Substitutions in a minibinder designed against lumazine synthase

The target was 6,7-dimethyl-8-ribityllumazine synthase, an enzyme of riboflavin biosynthesis. The site was a surface formed mainly by helices and their adjoining loops, and the binder was a 77-residue miniprotein. All structures and binding outcomes were predicted computationally, and none was measured.

Target sequence: MRIALVVARFYEDLAERLEAGARAVLAESGITDLETFDVPGAYELPMAAKLAAESGRYAAVVCLGAVIRGETSHYDYVCGEAARGIQTVQLETGVPCSFGVLTVDTLHQALARSGGDKRDSGRHAAEAVLALLAVKQRLATAG

Starting binder sequence: MKVYYDKKGKNLFLVNDEGKVLAVGEEVEDKDALKKANEYAAEANEIGLEEFRKKYPKVVIFLPDFDASKYTELEVV

Structure prediction before any mutation:
Amino acid sequence: MRIALVVARFYEDLAERLEAGARAVLAESGITDLETFDVPGAYELPMAAKLAAESGRYAAVVCLGAVIRGETSHYDYVCGEAARGIQTVQLETGVPCSFGVLTVDTLHQALARSGGDKRDSGRHAAEAVLALLAVKQRLATAG
Amino acid sequence: MKVYYDKKGKNLFLVNDEGKVLAVGEEVEDKDALKKANEYAAEANEIGLEEFRKKYPKVVIFLPDFDASKYTELEVV
Repeated sequence: MRIALVVARFYEDLAERLEAGARAVLAESGITDLETFDVPGAYELPMAAKLAAESGRYAAVVCLGAVIRGETSHYDYVCGEAARGIQTVQLETGVPCSFGVLTVDTLHQALARSGGDKRDSGRHAAEAVLALLAVKQRLATAG
Repeated sequence: MKVYYDKKGKNLFLVNDEGKVLAVGEEVEDKDALKKANEYAAEANEIGLEEFRKKYPKVVIFLPDFDASKYTELEVV
């Protein structure tokens, strides 16, 4: 099976860390057929996920990125639209689209959740699509 | 090298003469900020920001944008 990674690279170093976490989980499950699509920021993730999901070429989409709270309300708007948009795509297409986007108040929080351990949001996002794919498989064979 | 401190987030930022910015994710209390700033600035001056980031990859990242006016500059030696 082929999985798309859609990566918002505004915080390039954080994106690389999250991507490594997601790839590690997928490799541990025997999934190496991956295609990566880069976008500027988290606001672009829902549209990229939609394009990937609707292409029919991927079993799932893992969305990765980081948004760190500044002094304005821009943070809440970007995080809310990214989460809502990605959720909308997966529910409308039936293609799992996970939310591996750091939505944090501080740099420390971002680093703590991109360190490659069990708190890594990139790992969690890959685990989420694998879990949903397992549910789909069970339902397809239950008949 | 200039060092800035975000008292609210408890983070240090290293800025070189070219304007390249490294964020240090270790939380640093106000009372320790200048000491840590001097330690990090000294090493970063010696080896450069690229090598500093590579040496501490779990706690140091480059930032794509930085507004120094939002933070306190620390007087490092």

Below, residues belong to the binder unless assigned to the target. In the starting model, the binder's fourth strand and the following loop lay against target F10, Y11, D13, L14 and L107, with further contacts reaching target R17, E71 and H108. Each candidate was made from, and compared with, the best design so far, called the incumbent.

Candidate 1 carried A23Y+E27D+K31E+I61K. A23 had grazed target L107, E27 had rested on target H108, and K31 had made no lasting contact. I61, in the fourth strand, had packed against target D13, L14 and L107. The set was expected to weaken binding greatly and was discarded. No reliable bound arrangement emerged. A charged lysine would plausibly sit poorly against two leucines, although its effect was not isolated.

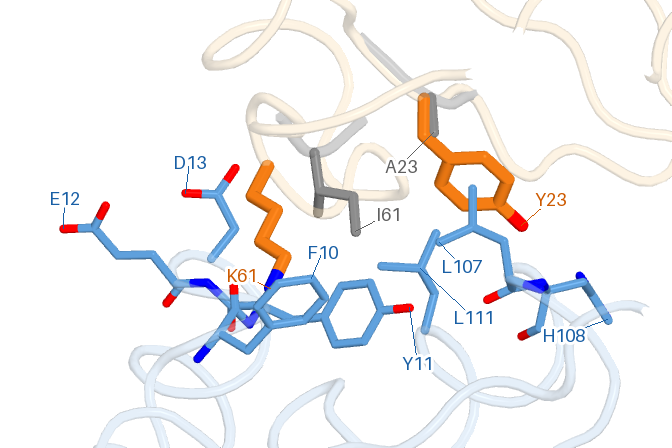
I61K and A23Y, overlaid on the incumbent's pose near target D13, L107 and H108, with old side chains in gray, new ones in orange and target residues in blue. In every panel, a dashed line is a polar contact in that particular model; only those that persist from model to model count as bonds in the text.

Candidate 2 carried V59M, at a loop position that had only brushed target L111. Predicted affinity stood about level with that of the incumbent, which was retained. Methionine made the same marginal contact, suggesting that a longer hydrophobic side chain found little more to bury there.

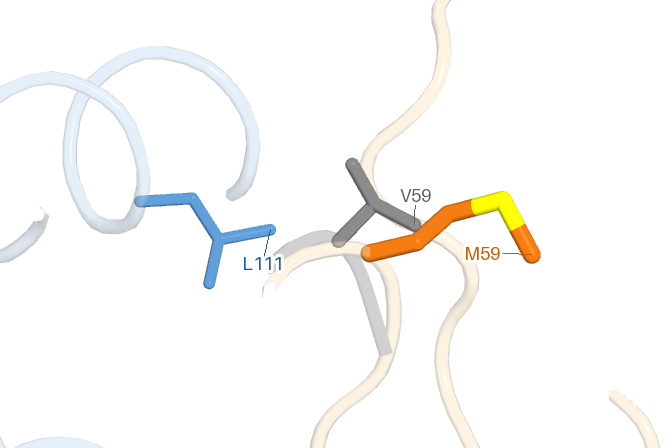
V59M beside target L111.

Candidate 3 carried P64I, replacing a loop proline that had packed against target F10 and Y11. The substitution appeared to leave modelled affinity far lower and was not kept. The binder could no longer be placed with confidence. Since isoleucine is also nonpolar, hydrophobicity alone seemed insufficient. Proline's compact ring, which stacks well on aromatic side chains and restrains the backbone, probably mattered.

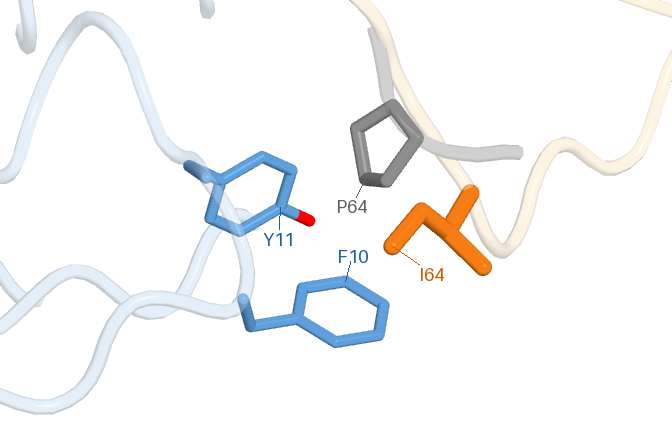
P64I beside target F10 and Y11.

Candidate 4 combined V24I+E27H+V59I+P64W. The valines had lightly touched target L107 and L111, respectively, while E27 had lain against target H108 and P64 against target F10 and Y11. The combination was expected to weaken binding severely and was dropped. It gave no dependable model of the complex. Loss of the proline was a likely contributor, given candidate 3, but the other substitutions could not be excluded.

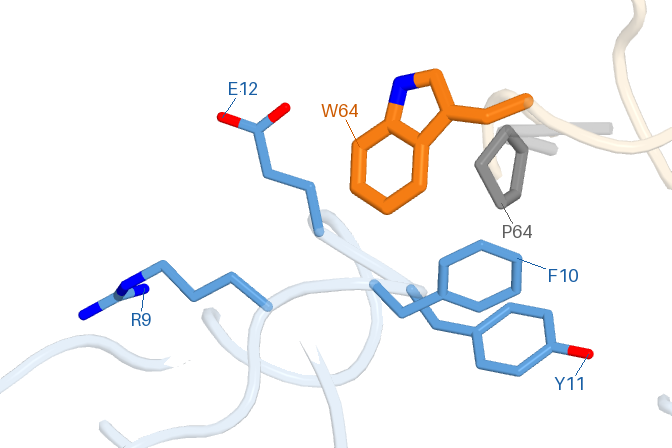
P64W, overlaid on the incumbent's pose near target R9, F10, Y11 and E12.

Candidate 5 carried N11F+R53F+L63Y. N11, in the second strand, had skimmed target T106, L107 and H108. R53, in the second helix, had formed a salt bridge with target D13, and loop residue L63 had packed against target Y11. Computed affinity stood roughly level with that of the incumbent, which remained in place. F11 now rested on target L107, F53 on target D13 and Y63 on target Y11. V60 gained a backbone hydrogen bond to target R17, whereas the salt bridge and the packing of E27 against target H108 were lost. Gains and losses may have cancelled.

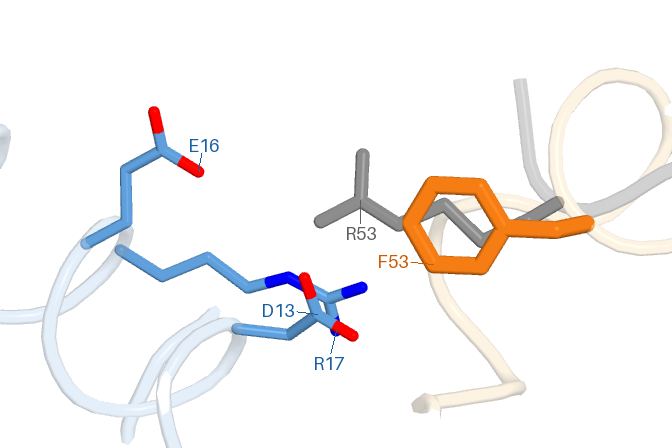
R53F beside target D13, E16 and R17.

Candidate 6 carried N11W+A23Y+G25Y+E27N. N11 and A23 had both grazed target L107, while G25 had engaged target H108 through a backbone hydrogen bond and E27 had packed against it. These substitutions seemed to leave predicted affinity lower and were not adopted. The new contacts could not be established. Three large aromatic groups may have crowded a patch where small residues had allowed a close approach.

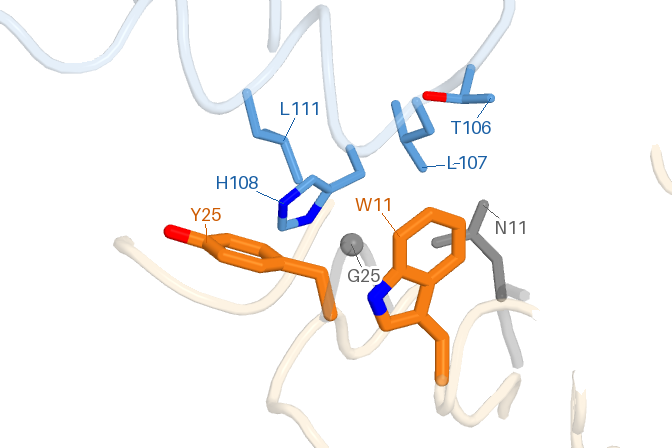
N11W and G25Y beside target T106, L107, H108 and L111.

Candidate 7 combined A23K+F62L+P64D. A23 had lain at the edge of target L107, the backbone of F62 had hydrogen-bonded to target D13, and P64 had rested on target F10 and Y11. The set was expected to weaken binding greatly and was rejected. No convincing binding mode was found. Leucine could in principle preserve a backbone bond, so suspicion fell more on the new charges near nonpolar surfaces, particularly aspartate in place of proline.

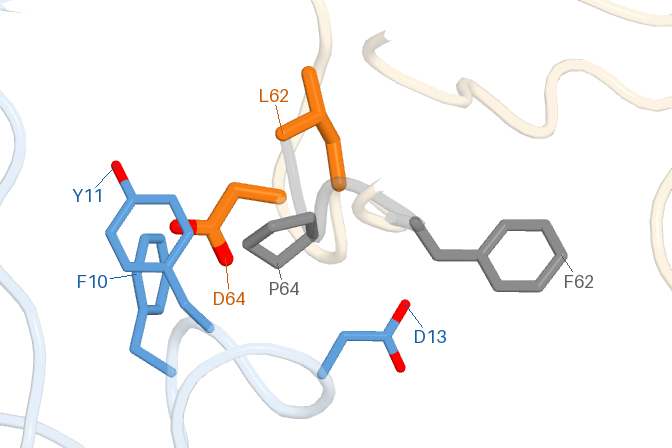
P64D and F62L, overlaid on the incumbent's pose near target F10, Y11 and D13.

Candidate 8 carried N11G+P57Y+K70L. N11 had loosely touched target T106, L107 and H108. Of the two loop residues, P57 had made a backbone hydrogen bond to target R17, and K70 had lain against target E71. Predicted affinity stood below that of the incumbent, which was kept. The binder's placement was uncertain. Glycine may have destabilized the second strand, and leucine removed a potentially useful positive charge near the target glutamate.

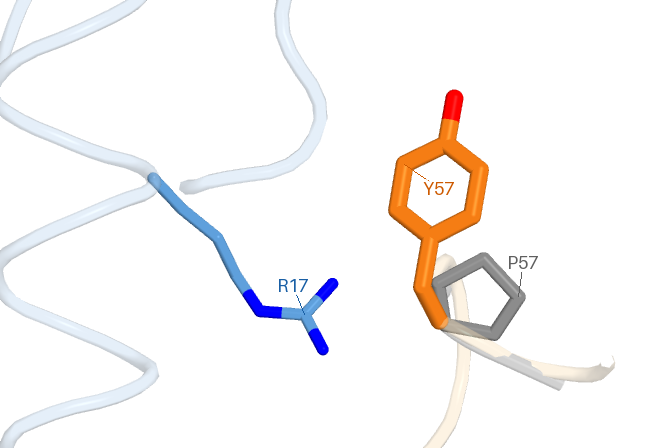
P57Y beside target R17.

Candidate 9 carried N11F+P57E+K70E, at the same positions facing target L107, R17 and E71, respectively. The combination appeared to leave computed affinity lower and was set aside. Again the complex was too uncertain to yield contacts. Repulsion between E70 and target E71 was a possible cause, though no candidate tested it alone.

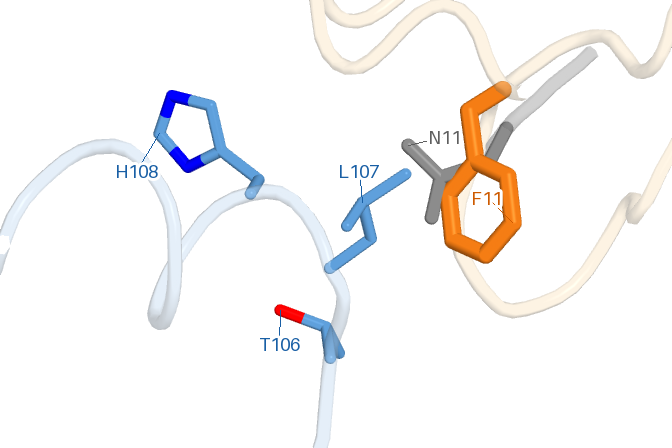
N11F beside target T106, L107 and H108.

Candidate 10 carried L63Y, replacing the loop leucine that had packed against target Y11. The substitution was expected to improve binding greatly, and this design became the incumbent. Y63 kept the same partner, so the gain probably reflected a better fit between two aromatic rings than between leucine and a ring. Candidate 5 had contained this tyrosine without net benefit, implying that N11F, R53F or both had offset it, perhaps through loss of the salt bridge.

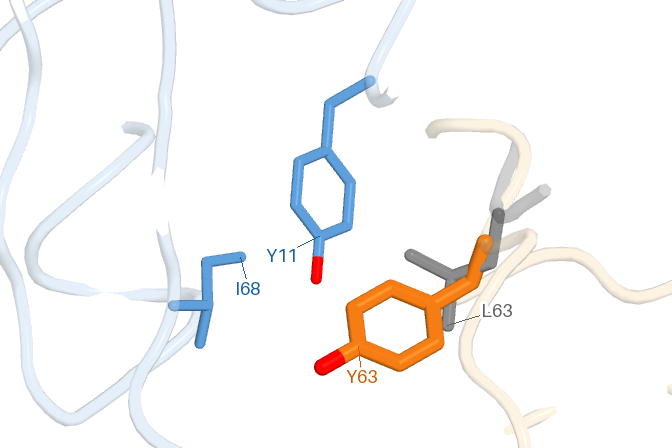
L63Y beside target Y11 and I68.

Candidate 11 added Y40L+F52L+D67N to the Y63 design. These positions, in the first helix, the second helix and a loop, had made no persistent contact with the target. Modelled affinity stood below that of the incumbent, and the set was dropped. The replacements made no such contact either, so the interface offered no explanation. Shrinking two aromatic residues may have loosened the binder's own packing.

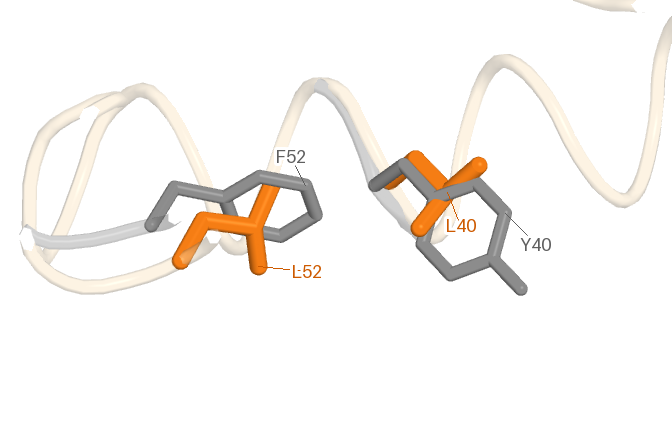
Y40L and F52L, with no target residue near enough to be drawn.

Candidate 12 carried V28I+D30E+V60A. V28, in a loop, and D30, in the first helix, had lacked stable target contacts, while V60, in the fourth strand, had brushed target R17. The set seemed to leave predicted affinity higher, and all three substitutions were carried forward. None of the new residues engaged the target consistently, but N11 now packed against target L107. A small shift in how the binder sat may have been responsible, and no single substitution could be credited.

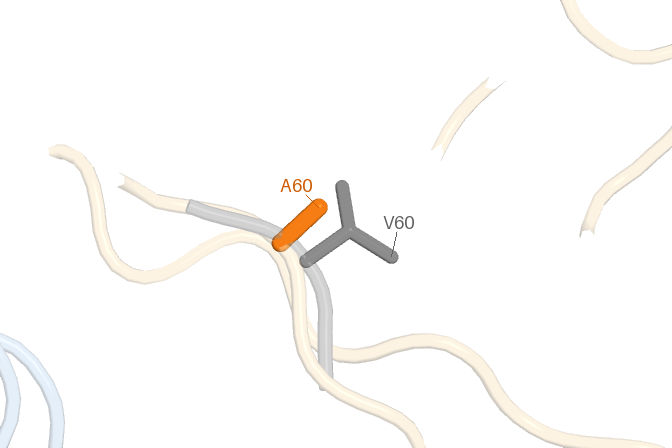
V60A, with no target residue near enough to be drawn.

Candidate 13 combined K8R+F62M+P64N. Loop residue K8 had grazed target R69, F62 had made its backbone bond to target D13, and P64 had lain against target F10 and Y11. The combination was expected to weaken binding and was not retained. R8 hydrogen-bonded to the backbone of target R69 and D105, and M62 kept the bond to target D13 while also packing against it. N64 bonded to the backbone of target F10, and D65 to target Y11. These additions apparently failed to repay the lost proline packing, perhaps because polar groups must give up bonds to water to form new ones.

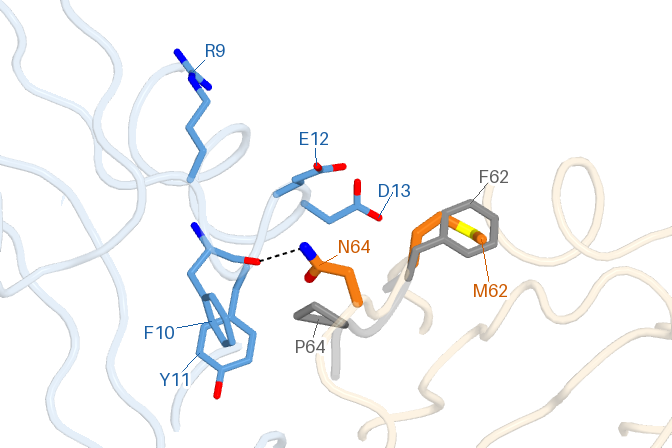
P64N and F62M beside target R9, F10, Y11, E12 and D13.

Candidate 14 carried E27Q+P57E+K58Q, all in loops. E27 had rested on target H108, P57 had made a backbone bond to target R17, and K58 had skimmed target R17 and L111. Predicted affinity stood about level with that of the incumbent, which was unchanged. Q27 added a hydrogen bond to target H108, E57 and Q58 preserved their predecessors' contacts, and K70 settled against target E71. The extra contacts brought no evident net gain. Tolerance of E57 here suggested that the other substitutions had mattered more in candidate 9.

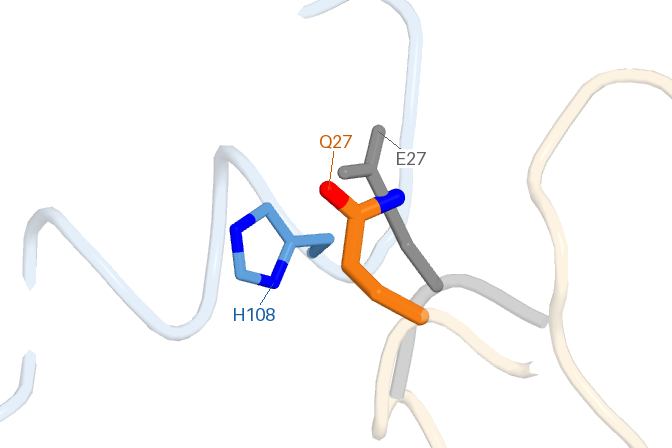
E27Q beside target H108.

Candidate 15 carried P57A+V59S+D67N+K70R, also all in loops. P57 had supplied the backbone bond to target R17, V59 and K70 had lightly touched target L111 and E71, respectively, and D67 had no regular partner on the target. The set appeared to leave computed affinity higher, and this design became the incumbent. A57 kept the backbone bond, S59 still grazed target L111, N67 remained unengaged, and R70 brushed target G70 and E71. These similar contacts did not explain the gain. Removing a negative charge might have suited the site's acidic residues, but D67N had also been present in the rejected candidate 11.

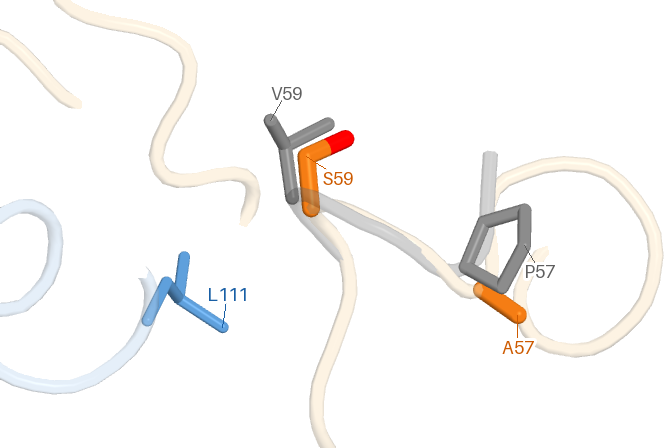
P57A and V59S, shown with target L111.

Candidate 16 combined G25I+E27Q+K58L. In the incumbent, G25 had lain just within reach of target L107, H108 and L111, E27 had both packed against and hydrogen-bonded to target H108, and K58 had grazed target R17 and L111. The combination was expected to weaken binding sharply and was discarded. No trustworthy complex was obtained. Because E27Q had been tolerated in candidate 14, the other two were likelier causes. In particular, a branched isoleucine may not have fitted the space or backbone conformation available to glycine.

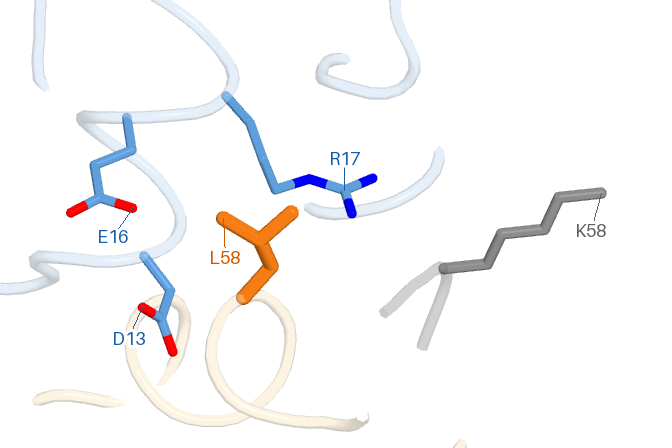
K58L, overlaid on the incumbent's pose near target D13, E16 and R17.

Candidate 17 carried A57K, replacing an alanine whose backbone had hydrogen-bonded to target R17. Modelled affinity stood essentially level with that of the incumbent, and alanine was kept. Lysine preserved the bond, as proline and glutamate had earlier. Side-chain charge probably mattered little to a contact made through the main chain.

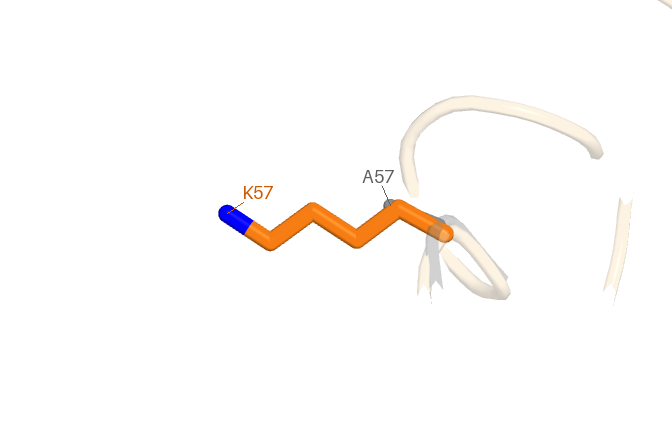
A57K, with no target residue near enough to be drawn.

Candidate 18 carried Y63K, replacing the tyrosine that had packed against target Y11. The substitution seemed to leave predicted affinity far lower and was rejected. K63 instead lay against target E71 and formed a salt bridge with it, while the negatively charged D65 came close to the same glutamate. The new ion pair apparently could not compensate for the lost aromatic packing and the likely repulsion.

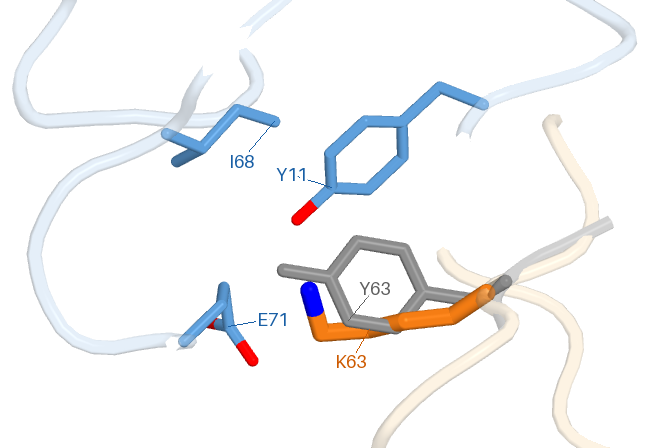
Y63K beside target Y11, I68 and E71.

Candidate 19 carried E27Q+R53Q+P64S. E27 had packed against and hydrogen-bonded to target H108, R53 had formed salt bridges with target D13 and E16, and P64 had rested on target F10 and Y11. The set was expected to weaken binding greatly and was not adopted. Q27 retained only the packing, Q53 scarcely reached target D13, and S64 exchanged contact with the aromatic pair for a hydrogen bond to the backbone of target F10. Losing the salt bridges and the proline packing together probably explained much of the decline, although their shares were unresolved.

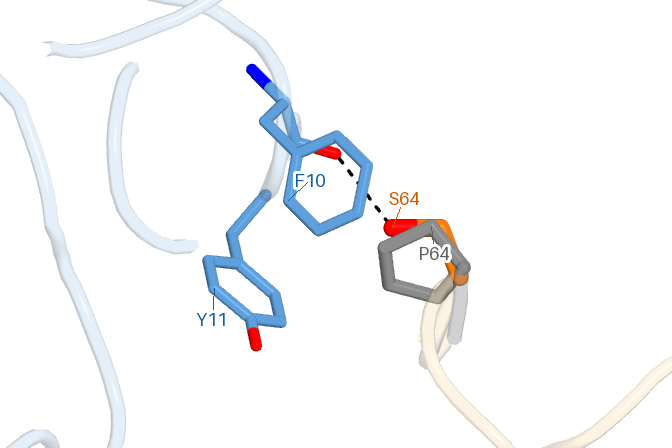
P64S beside target F10 and Y11.

The best design overall was candidate 15, which differed from the start by V28I+D30E+P57A+V59S+V60A+L63Y+D67N+K70R. It was predicted to bind far better than the starting design, and its interface was modelled with confidence.

Final binder sequence: MKVYYDKKGKNLFLVNDEGKVLAVGEEIEEKDALKKANEYAAEANEIGLEEFRKKYAKSAIFYPDFNASRYTELEVV

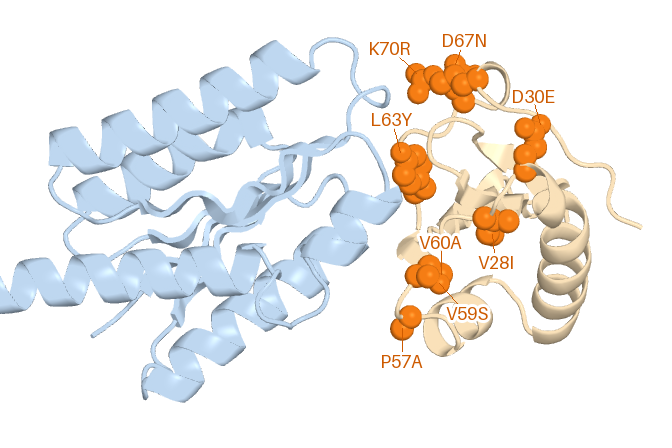
The whole final complex, with the target in pale blue, the binder in pale orange and side chains that differ from the start as orange spheres.

Overall, the predictions favored an interface centered on binder residues 61 to 65. Nonpolar I61 lay against target D13, L14 and L107, the backbone of F62 bonded to target D13, and Y63, P64 and D65 covered the target's aromatic pair, F10 and Y11. Single substitutions gave the firmest support to tyrosine at 63, preferred over leucine and lysine, and proline at 64, preferred over isoleucine. Every candidate lacking that proline was predicted to bind more weakly.

Around this center, on the less direct evidence of combined substitutions, the predictions favored arginine at 53 facing target D13 and E16, glutamate or glutamine at 27 against target H108, and a basic residue at 70 near target E71. Position 57 held its backbone bond to target R17 with varied side chains, and position 59 was also permissive. The predictions argued against bulky residues at 23 and 25, a charge at 61 and smaller replacements for the aromatic residues at 40 and 52, and showed no advantage in replacing N11 beside target L107. Most consistently, they disfavored trading the packing against target F10 and Y11 for hydrogen bonds or a salt bridge.